Designing a nanobody against a Vibrio integrase

The target is an integrase from Vibrio, possibly a single domain of the protein.

Target sequence: MSERRFTRRERPFAAMHRERWQSLLRDPSKHVYLLSDSGKSTQRQFLRDIALVMDYLVSELEFRTRKVGVATRRGFLLRTWANVAEGTGLPVWRVKQCVSFAKQRGWLTSTQPRHNENGQWYGLASIKRISERYFTDLGLQGAFHKAKTAASETIKQMAIRTGVHVRYLLTPITLLRKFARRHDQSPLKR

Starting nanobody, numbered sequentially along the chain: QVQLQESGGGLVQAGGSLRLSCAASGNISGIYFVGWYRQAPGKEREFVAGINVFRRANYADSVKGRFTISRDNAKNTVYLQMNSLKPEDTAVYYCAVGRGPGPRTVGGMAYWGQGTQVTVSS

This is the structural model for those sequences.
């Protein structure tokens, strides 16, 4: 299935978050959450790669729900780890190392919904969510709260423009497809 | 709008070196990624090298070890040092920018320069 990237203007919070990482990388030893479990410095190249991954995830973040992905008229388009690898220029195995670091700090959760079709199980794109703790650790909690408020208005405007209910715009496409298969009982609209 | 000005192309003998420059101007805030792409006659435009806001460089396999990309943030300029040039490197070289994370493919770039010719004679 081909995924299409919707080009949008970079949101001010995403730029602010990037600048925060650039600042953190100048002296990582000042920030406890960047240290290893033993309290030693984390390798600089690894920290750069973590910054790339987190920058990608926040740049692709739906701020109201903190889910990584893009609201479209067809539903919420989730990002895969392969998408993250392509967008950061890192191999998938390195992306997964960075994700493990983030999960250990409570910054990120991911769950992979499963789908059964014709007796075979399929893994669907995982739902990735960035926690409030991440923004608190980075000192961005206030700025993020303002960004959530602005994002709520932006989603309302998108719903008006497309004629699609907000809930539909924020529901993963794979879940909408399951619901449409039971269409005689569905309240959802296209 | 971003304007991109390439320079440094030309004719060089095989085994020689060239240094390309890409200077960015206009609304340059938030430039995330600068990449070099090339297109030989009759071929599709392909990725060569790129560098992002965290100074992470990426290279196509065909140029690894021969080409080096670097960034001068004060001048808003990206350089491509091309060493050990081969006739197969002959192409028009384009600078392109991306404003956020995303695919490094031709379709993922937001703005393009006009291109500079590099010709490597045998």
């Amino acid at each position: 299935m081909s995924e299409r990237r919707f080009t949008r203007r970079e949101r001010p919070f995403a730029a602010m978050h990037r600048e925060r990482w650039q600042s953190l990388l100048r002296d990582p030893s000042k920030h406890v959450y960047l240290l290893s479990d033993s309290g030693k410095s984390t390798q600089r190249q690894f920290l750069r790669d973590i910054a790339l991954v987190m920058d990608y995830l926040v740049s692709e973040l739906e701020f109201r729900t903190r889910k990584v992905g893009v609201a479209t008229r067809r539903g919420f388009l989730l990002r895969t780890w392969a998408n993250v690898a392509e967008g950061t220029g890192l191999p998938v195995w390195r992306v997964k190392q960075c994700v493990s670091f983030a999960k250990q700090r409570g910054w990120l959760t991911s769950t992979q919904p499963r789908h059964n079709e014709n007796g075979q199980w399929y893994g669907l794109a995982s739902i990735k969510r960035i926690s409030e703790r991440y923004f608190t650790d980075l000192g961005l909690q206030g700025a993020f709260h303002k960004a959530k408020t602005a994002a709520s208005e932006t989603i309302k405007q998108m719903a008006i423009r497309t004629g699609v209910h907000v809930r539909y715009l924020l529901t993963p496409i794979t879940l909408l497809r399951k619901f449409a298969r039971r269409h005689d009982q569905s309240p959802l609209k296209r | 709008q971003v304007q991109l000005q390439e320079s440094g192309g030309g004719l060089v003998q095989a085994g020689g070196s060239l240094r390309l420059s890409c200077a960015a101007s206009g609304n340059i805030s938030g430039i995330y990624f600068v990449g070099w792409y090339r297109q030989a006659p009759g071929k599709e435009r392909e990725f060569v090298a790129g560098i992002n806001v965290f100074r992470r460089a990426n290279y196509a396999d065909s140029v690894k070890g021969r080409f080096t990309i670097s960034r001068d943030n004060a001048k808003n300029t990206v350089y491509l040092q091309m060493n050990s040039l081969k006739p197969e490197d002959t192409a028009v070289y384009y600078c392109a920018v991306g404003r956020g994370p995303g695919p490094r493919t031709v379709g993922g770039m937001a703005y393009w320069g006009q291109g500079t010719q590099v010709t490597v004679s045998s």

The site spans several helices and nearby loops, mixing nonpolar and charged side chains. At the start, the nanobody's CDR1 and CDR2 meet the target around R18, W21, L25 and L52, while CDR3 lies against target Y56, S59 and the stretch from E86 to T88. All structures and binding outcomes here are computed, and none has been measured. Every substitution is in the nanobody, and each design is made from the running best and compared with it.

1. Is binding predicted to be tighter or looser after Y32→K and F54→Y? Looser. In CDR1, Y32 rests against target R18 and hydrogen-bonds to D55, while F54 in CDR2 sits among target W21, Q22, L25, A51, L52 and D55. The variant has no reliable pose. A lysine beside arginine or a hydroxyl in a largely nonpolar pocket could be responsible.

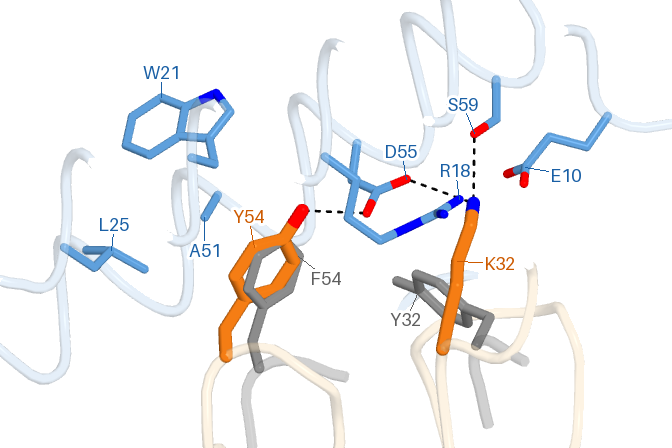
Y32→K and F54→Y near target R18, W21, L25 and D55, with old side chains gray, new ones orange and target residues blue. Here and below, any dashes link polar atoms that lie close in one sampled model; the text follows the consensus of the predictions, so the two can differ.

2. Do G30→A and F54→T enhance predicted affinity, reduce it or leave it alone? They reduce it sharply. G30 in CDR1 has no lasting target contact, whereas F54 has a whole pocket. No dependable pose emerges, perhaps because threonine is too small to replace the ring, though the alanine may also contribute.

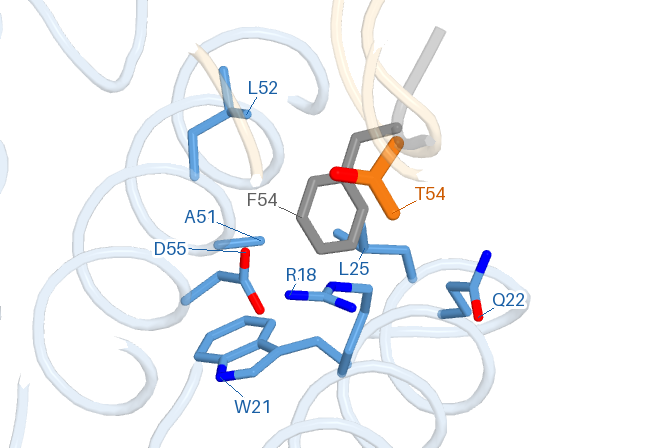
F54→T laid onto the earlier pose, with target W21, Q22, L25 and L52.

3. Could F54→L be a favourable change? No, it is predicted to be unfavourable, and the pose is again uncertain. This time position 54 changes alone. Leucine is nonpolar too, so the pocket seems to need phenylalanine's size and flat shape as well.

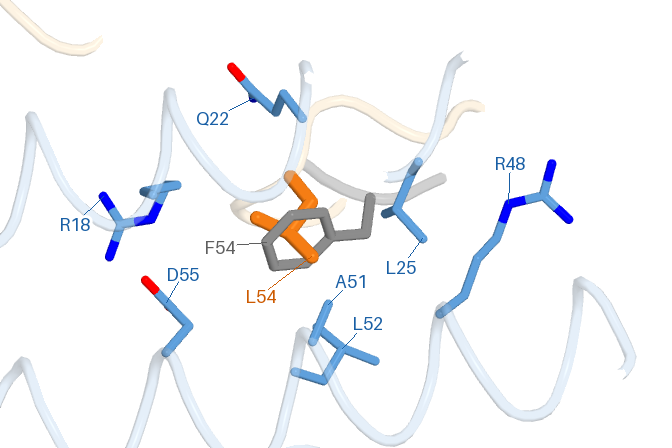
F54→L with target Q22, L25, A51 and L52.

4. Tighter or looser after N52→T and G100→R? Much tighter, by prediction, and this becomes the running best. In CDR2, N52 only grazes target L52 and T88, but threonine packs against L52, plausibly helped by its methyl group. In CDR3, R100 brushes target T7 to E10 and R18, where glycine made no steady contact. Either substitution could supply the gain.

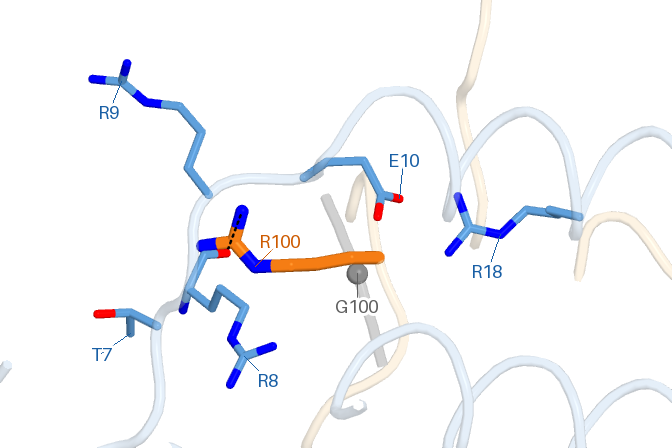
G100→R with target T7, R8, R9, E10 and R18.

5. How would you class R100→G with R104→F? Neutral for predicted affinity, so the running best stands. Position 100 gives up its light contacts. In CDR3, R104's hydrogen bond to the target T88 backbone gives way to phenylalanine skimming G87 to G89, and nanobody P101 leaves target D55. This hints that T52 supplied much of the previous gain, although F104 could be masking a loss.

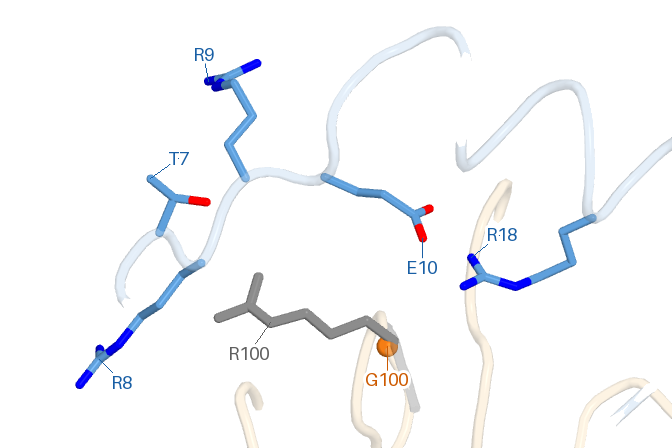
R100→G with target T7, R8, R9, E10 and R18.

6. Would R99→S be a welcome change? It is predicted to be neither helpful nor harmful, and is not kept. R99 in CDR3 lightly touches target E10 and R18, and serine still grazes R18. Nanobody R56 picks up packing with target Q45. The long side chain at 99 appears to add little here.

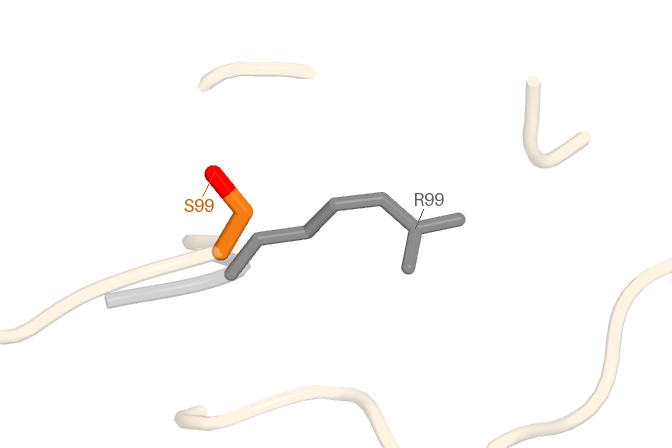
R99→S, with no target residue close enough to draw.

7. Does the modelled binding tighten or loosen with A110→D? It tightens, giving a new running best. Neither residue at this CDR3 position holds a steady target contact, and nanobody P101 loses its packing on target D55, so the contacts do not explain the gain. A negative charge may suit the target's arginine-rich N-terminal stretch.

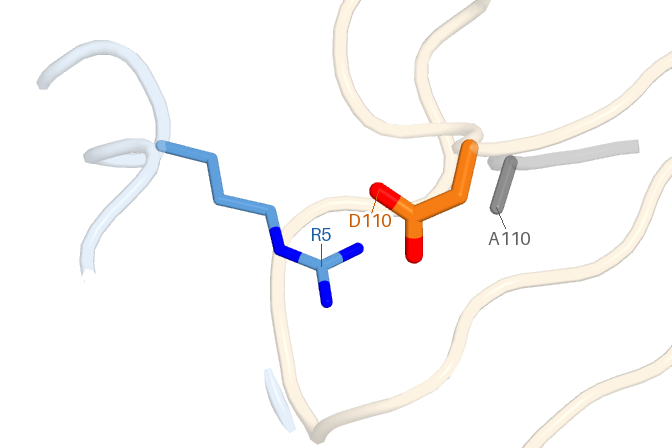
A110→D with target R5.

8. Are P101→I and R104→S enhancing, neutral or detrimental? Strongly detrimental, in the prediction. P101 in CDR3 packs against target Y56 and S59, while isoleucine only skims R8, Y56 and G87. Serine loses R104's hydrogen bonds to the backbone of target G87 and T88. The pose shifts, and nanobody N58, G102 and P103 lose their hold on target G89, G87 and E86. Proline's rigidity, arginine's reach or both may keep the loop seated.

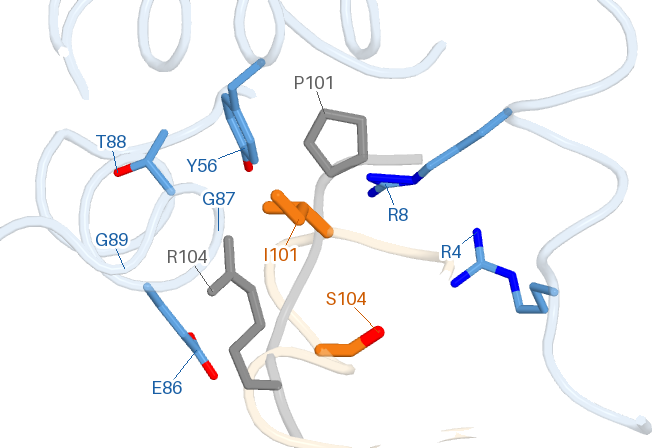
P101→I and R104→S with target R8, Y56, G87 and T88.

9. May we count G102→I with D110→L as favourable? No, predicted binding is far weaker. G102 in CDR3 makes a backbone-to-backbone hydrogen bond with target G87, which isoleucine loses. Position 110 stays out of steady contact but sheds its charge. The pose moves, pulling nanobody N58 off target G89 and P101 off target Y56 and S59. A branched side chain may not fit where the backbones approach so closely.

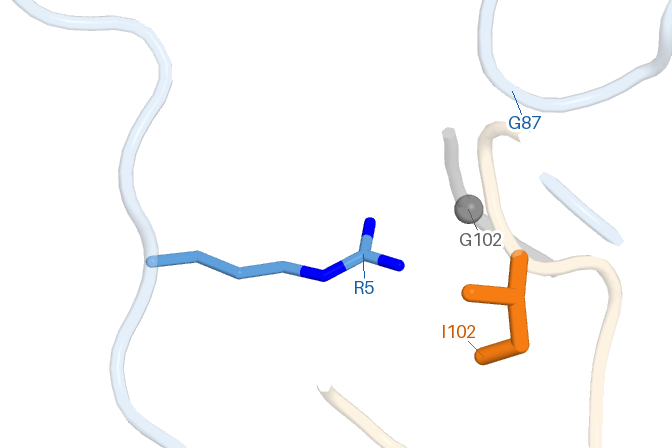
G102→I with target R5 and G87.

10. Should we expect tighter or looser binding from R56→Y and G108→S? Tighter, and both pass into the running best. In CDR2, R56 forms a salt bridge with target D49 and packs on L52 and L90. Tyrosine gives up the bridge, keeps both leucines, adds packing on R48 and G89, and hydrogen-bonds to the G89 backbone. Position 108 in CDR3 makes no steady contact either way, so the ring is the likelier, though unproven, cause.

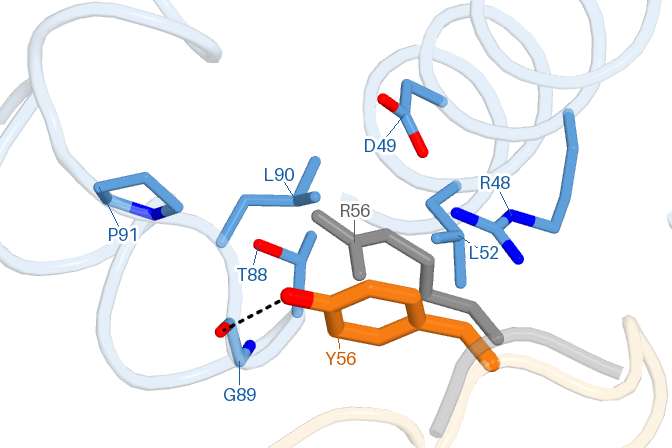
R56→Y with target R48, D49, L52, G89 and L90.

11. What is the effect of R55→G and V106→P on computed affinity? Enhancing, and the running best takes both. Position 55 in CDR2 just grazes target R48 before and after, while 106 in CDR3 loses a faint contact with target R5. Nanobody R99 gains a backbone hydrogen bond to target R18 as F54 stops packing on it. Removing a positive charge near R48 or stiffening CDR3 might help, but the contacts do not settle it.

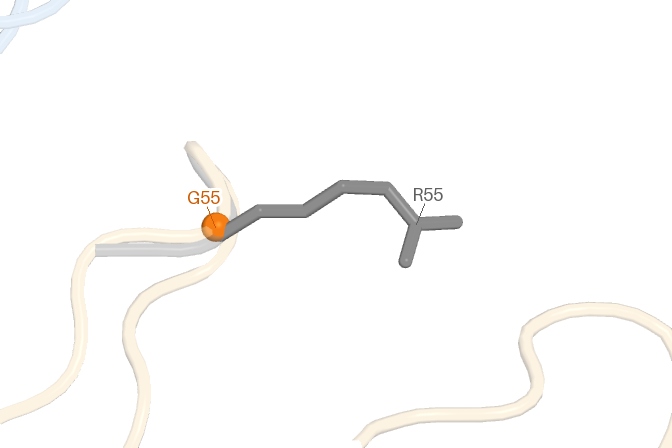
R55→G, with no target residue close enough to draw.

12. Might P101→Y and G102→L be favourable? No, they are predicted to be very unfavourable. They replace the proline lying against target Y56 and S59 and the glycine bonded to G87, and no trustworthy pose results. Larger side chains probably crowd this close-fitting part of CDR3.

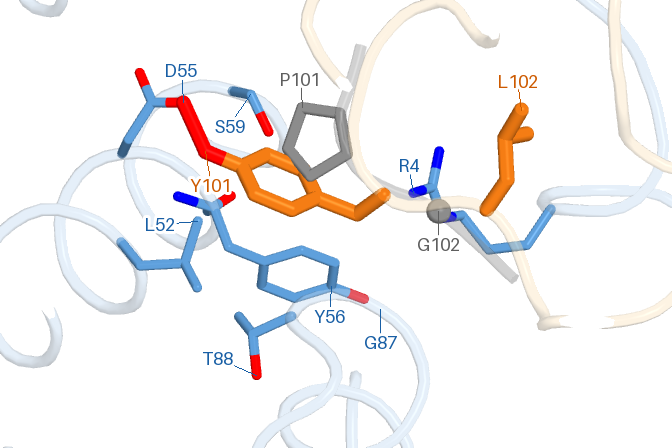
P101→Y and G102→L with target Y56, S59, G87 and T88.

13. Tighter or looser with V53→M and S108→R? Far looser, the prediction says, with no settled pose. V53 in CDR2 packs against target R18 and Q22, and S108 now lightly touches target R4 and R8. Methionine may be too long for its place, or the new arginine may be repelled by the target's own.

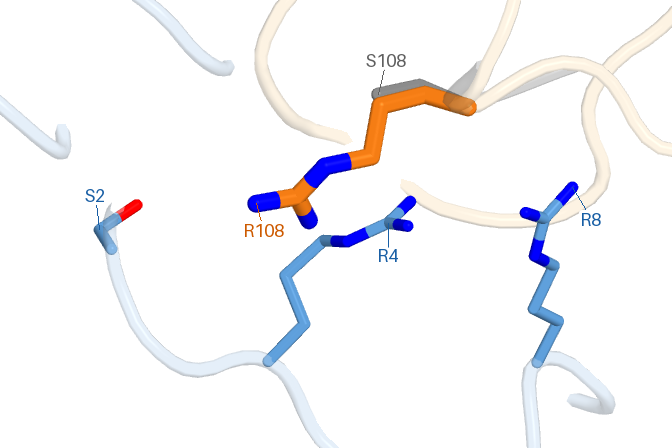
S108→R laid onto the earlier pose, with target S2, R4 and R8.

14. Where do Y56→R and P103→H fall: enhancing, neutral or detrimental? They are predicted to be highly detrimental. Arginine restores the salt bridge to target D49 but loses the contacts with R48 and G89. Histidine in CDR3 keeps proline's packing on target E86 and adds a hydrogen bond to it, and nanobody Y32 gains packing on target L52. These gains apparently cannot offset losing the tyrosine, the proline's rigidity or both.

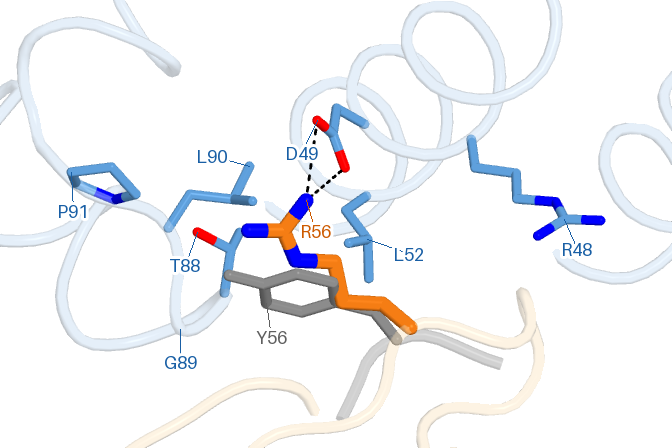
Y56→R with target R48, D49, L52, G89 and L90.

15. Would you call R100→F with G102→Y favourable? No, modelled binding is much weaker, and no clear pose is found. By now R100 packs along target R8 to E10, forms salt bridges with E10 and E60, and hydrogen-bonds to the backbone and side chain of S59. Phenylalanine cannot make those polar bonds, and tyrosine may obstruct the approach of position 102 to target G87.

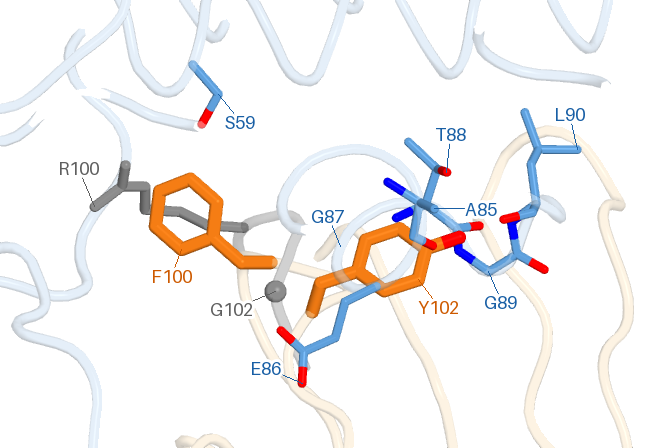
R100→F and G102→Y laid onto the earlier pose, with target S59, E86, G87 and T88.

16. Is predicted binding tighter or looser after I28→T and R100→G? Much looser. Position 28 in CDR1 has no steady target contact as either residue. Glycine trades R100's salt bridges and hydrogen bonds for faint contacts with target R5, E10 and R18, and the pose shifts. R100→G was tolerated in design 5, when the arginine only brushed the target, so its value seems to depend on the surrounding sequence.

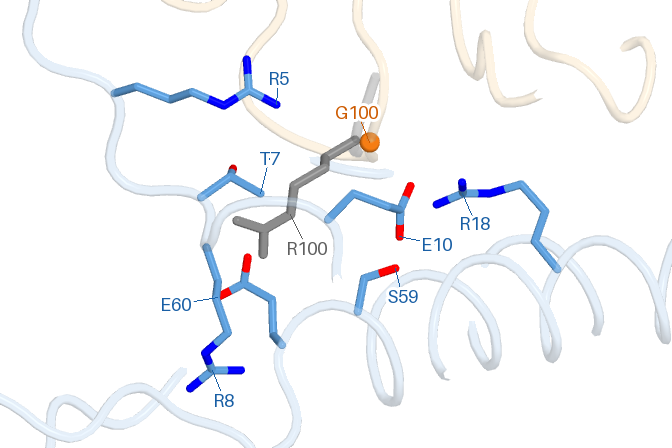
R100→G with target R8, E10, R18, S59 and E60.

The best overall is design 11, which carries N52→T, R55→G, R56→Y, G100→R, V106→P, G108→S and A110→D. It has a confidently modelled interface and is predicted to bind far better than the start.

Final sequence: QVQLQESGGGLVQAGGSLRLSCAASGNISGIYFVGWYRQAPGKEREFVAGITVFGYANYADSVKGRFTISRDNAKNTVYLQMNSLKPEDTAVYYCAVGRRPGPRTPGSMDYWGQGTQVTVSS

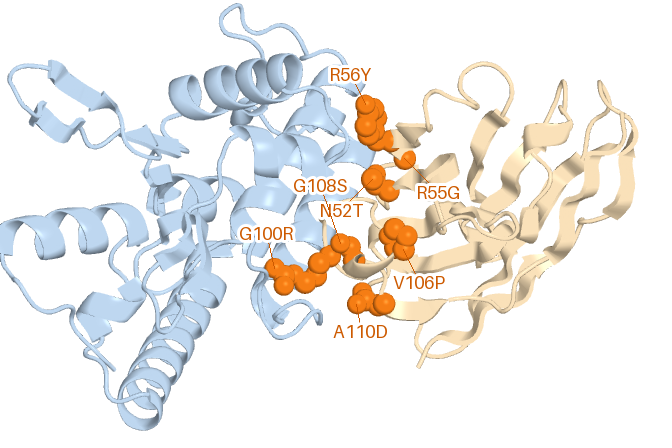
The final complex, with the target pale blue, the nanobody pale orange and side chains that differ from the start as orange spheres.

What does this target want from a binder? In CDR2, the predictions favour phenylalanine at 54 for the pocket around target W21, L25 and L52, flanked by compact T52 and V53. They favour tyrosine at 56, with N58 nearby, to hydrogen-bond to the target G89 backbone. In CDR1, Y32 rests on target R18.

In CDR3, they favour arginine at 100 to reach target E10 and E60, then a compact P101, G102 and P103 against target Y56, S59, G87 and E86. R104 bonds to the adjoining target backbone, though it may be replaceable. An acidic residue suits 110, which forms a salt bridge with target R8 in the final model.

The predictions argue against replacing F54, adding bulk at 101 or 102, and placing extra positive charge beside target R4 and R8. Most of these preferences rest on paired substitutions, so those for F54 and D110, each tested alone, have the most direct support.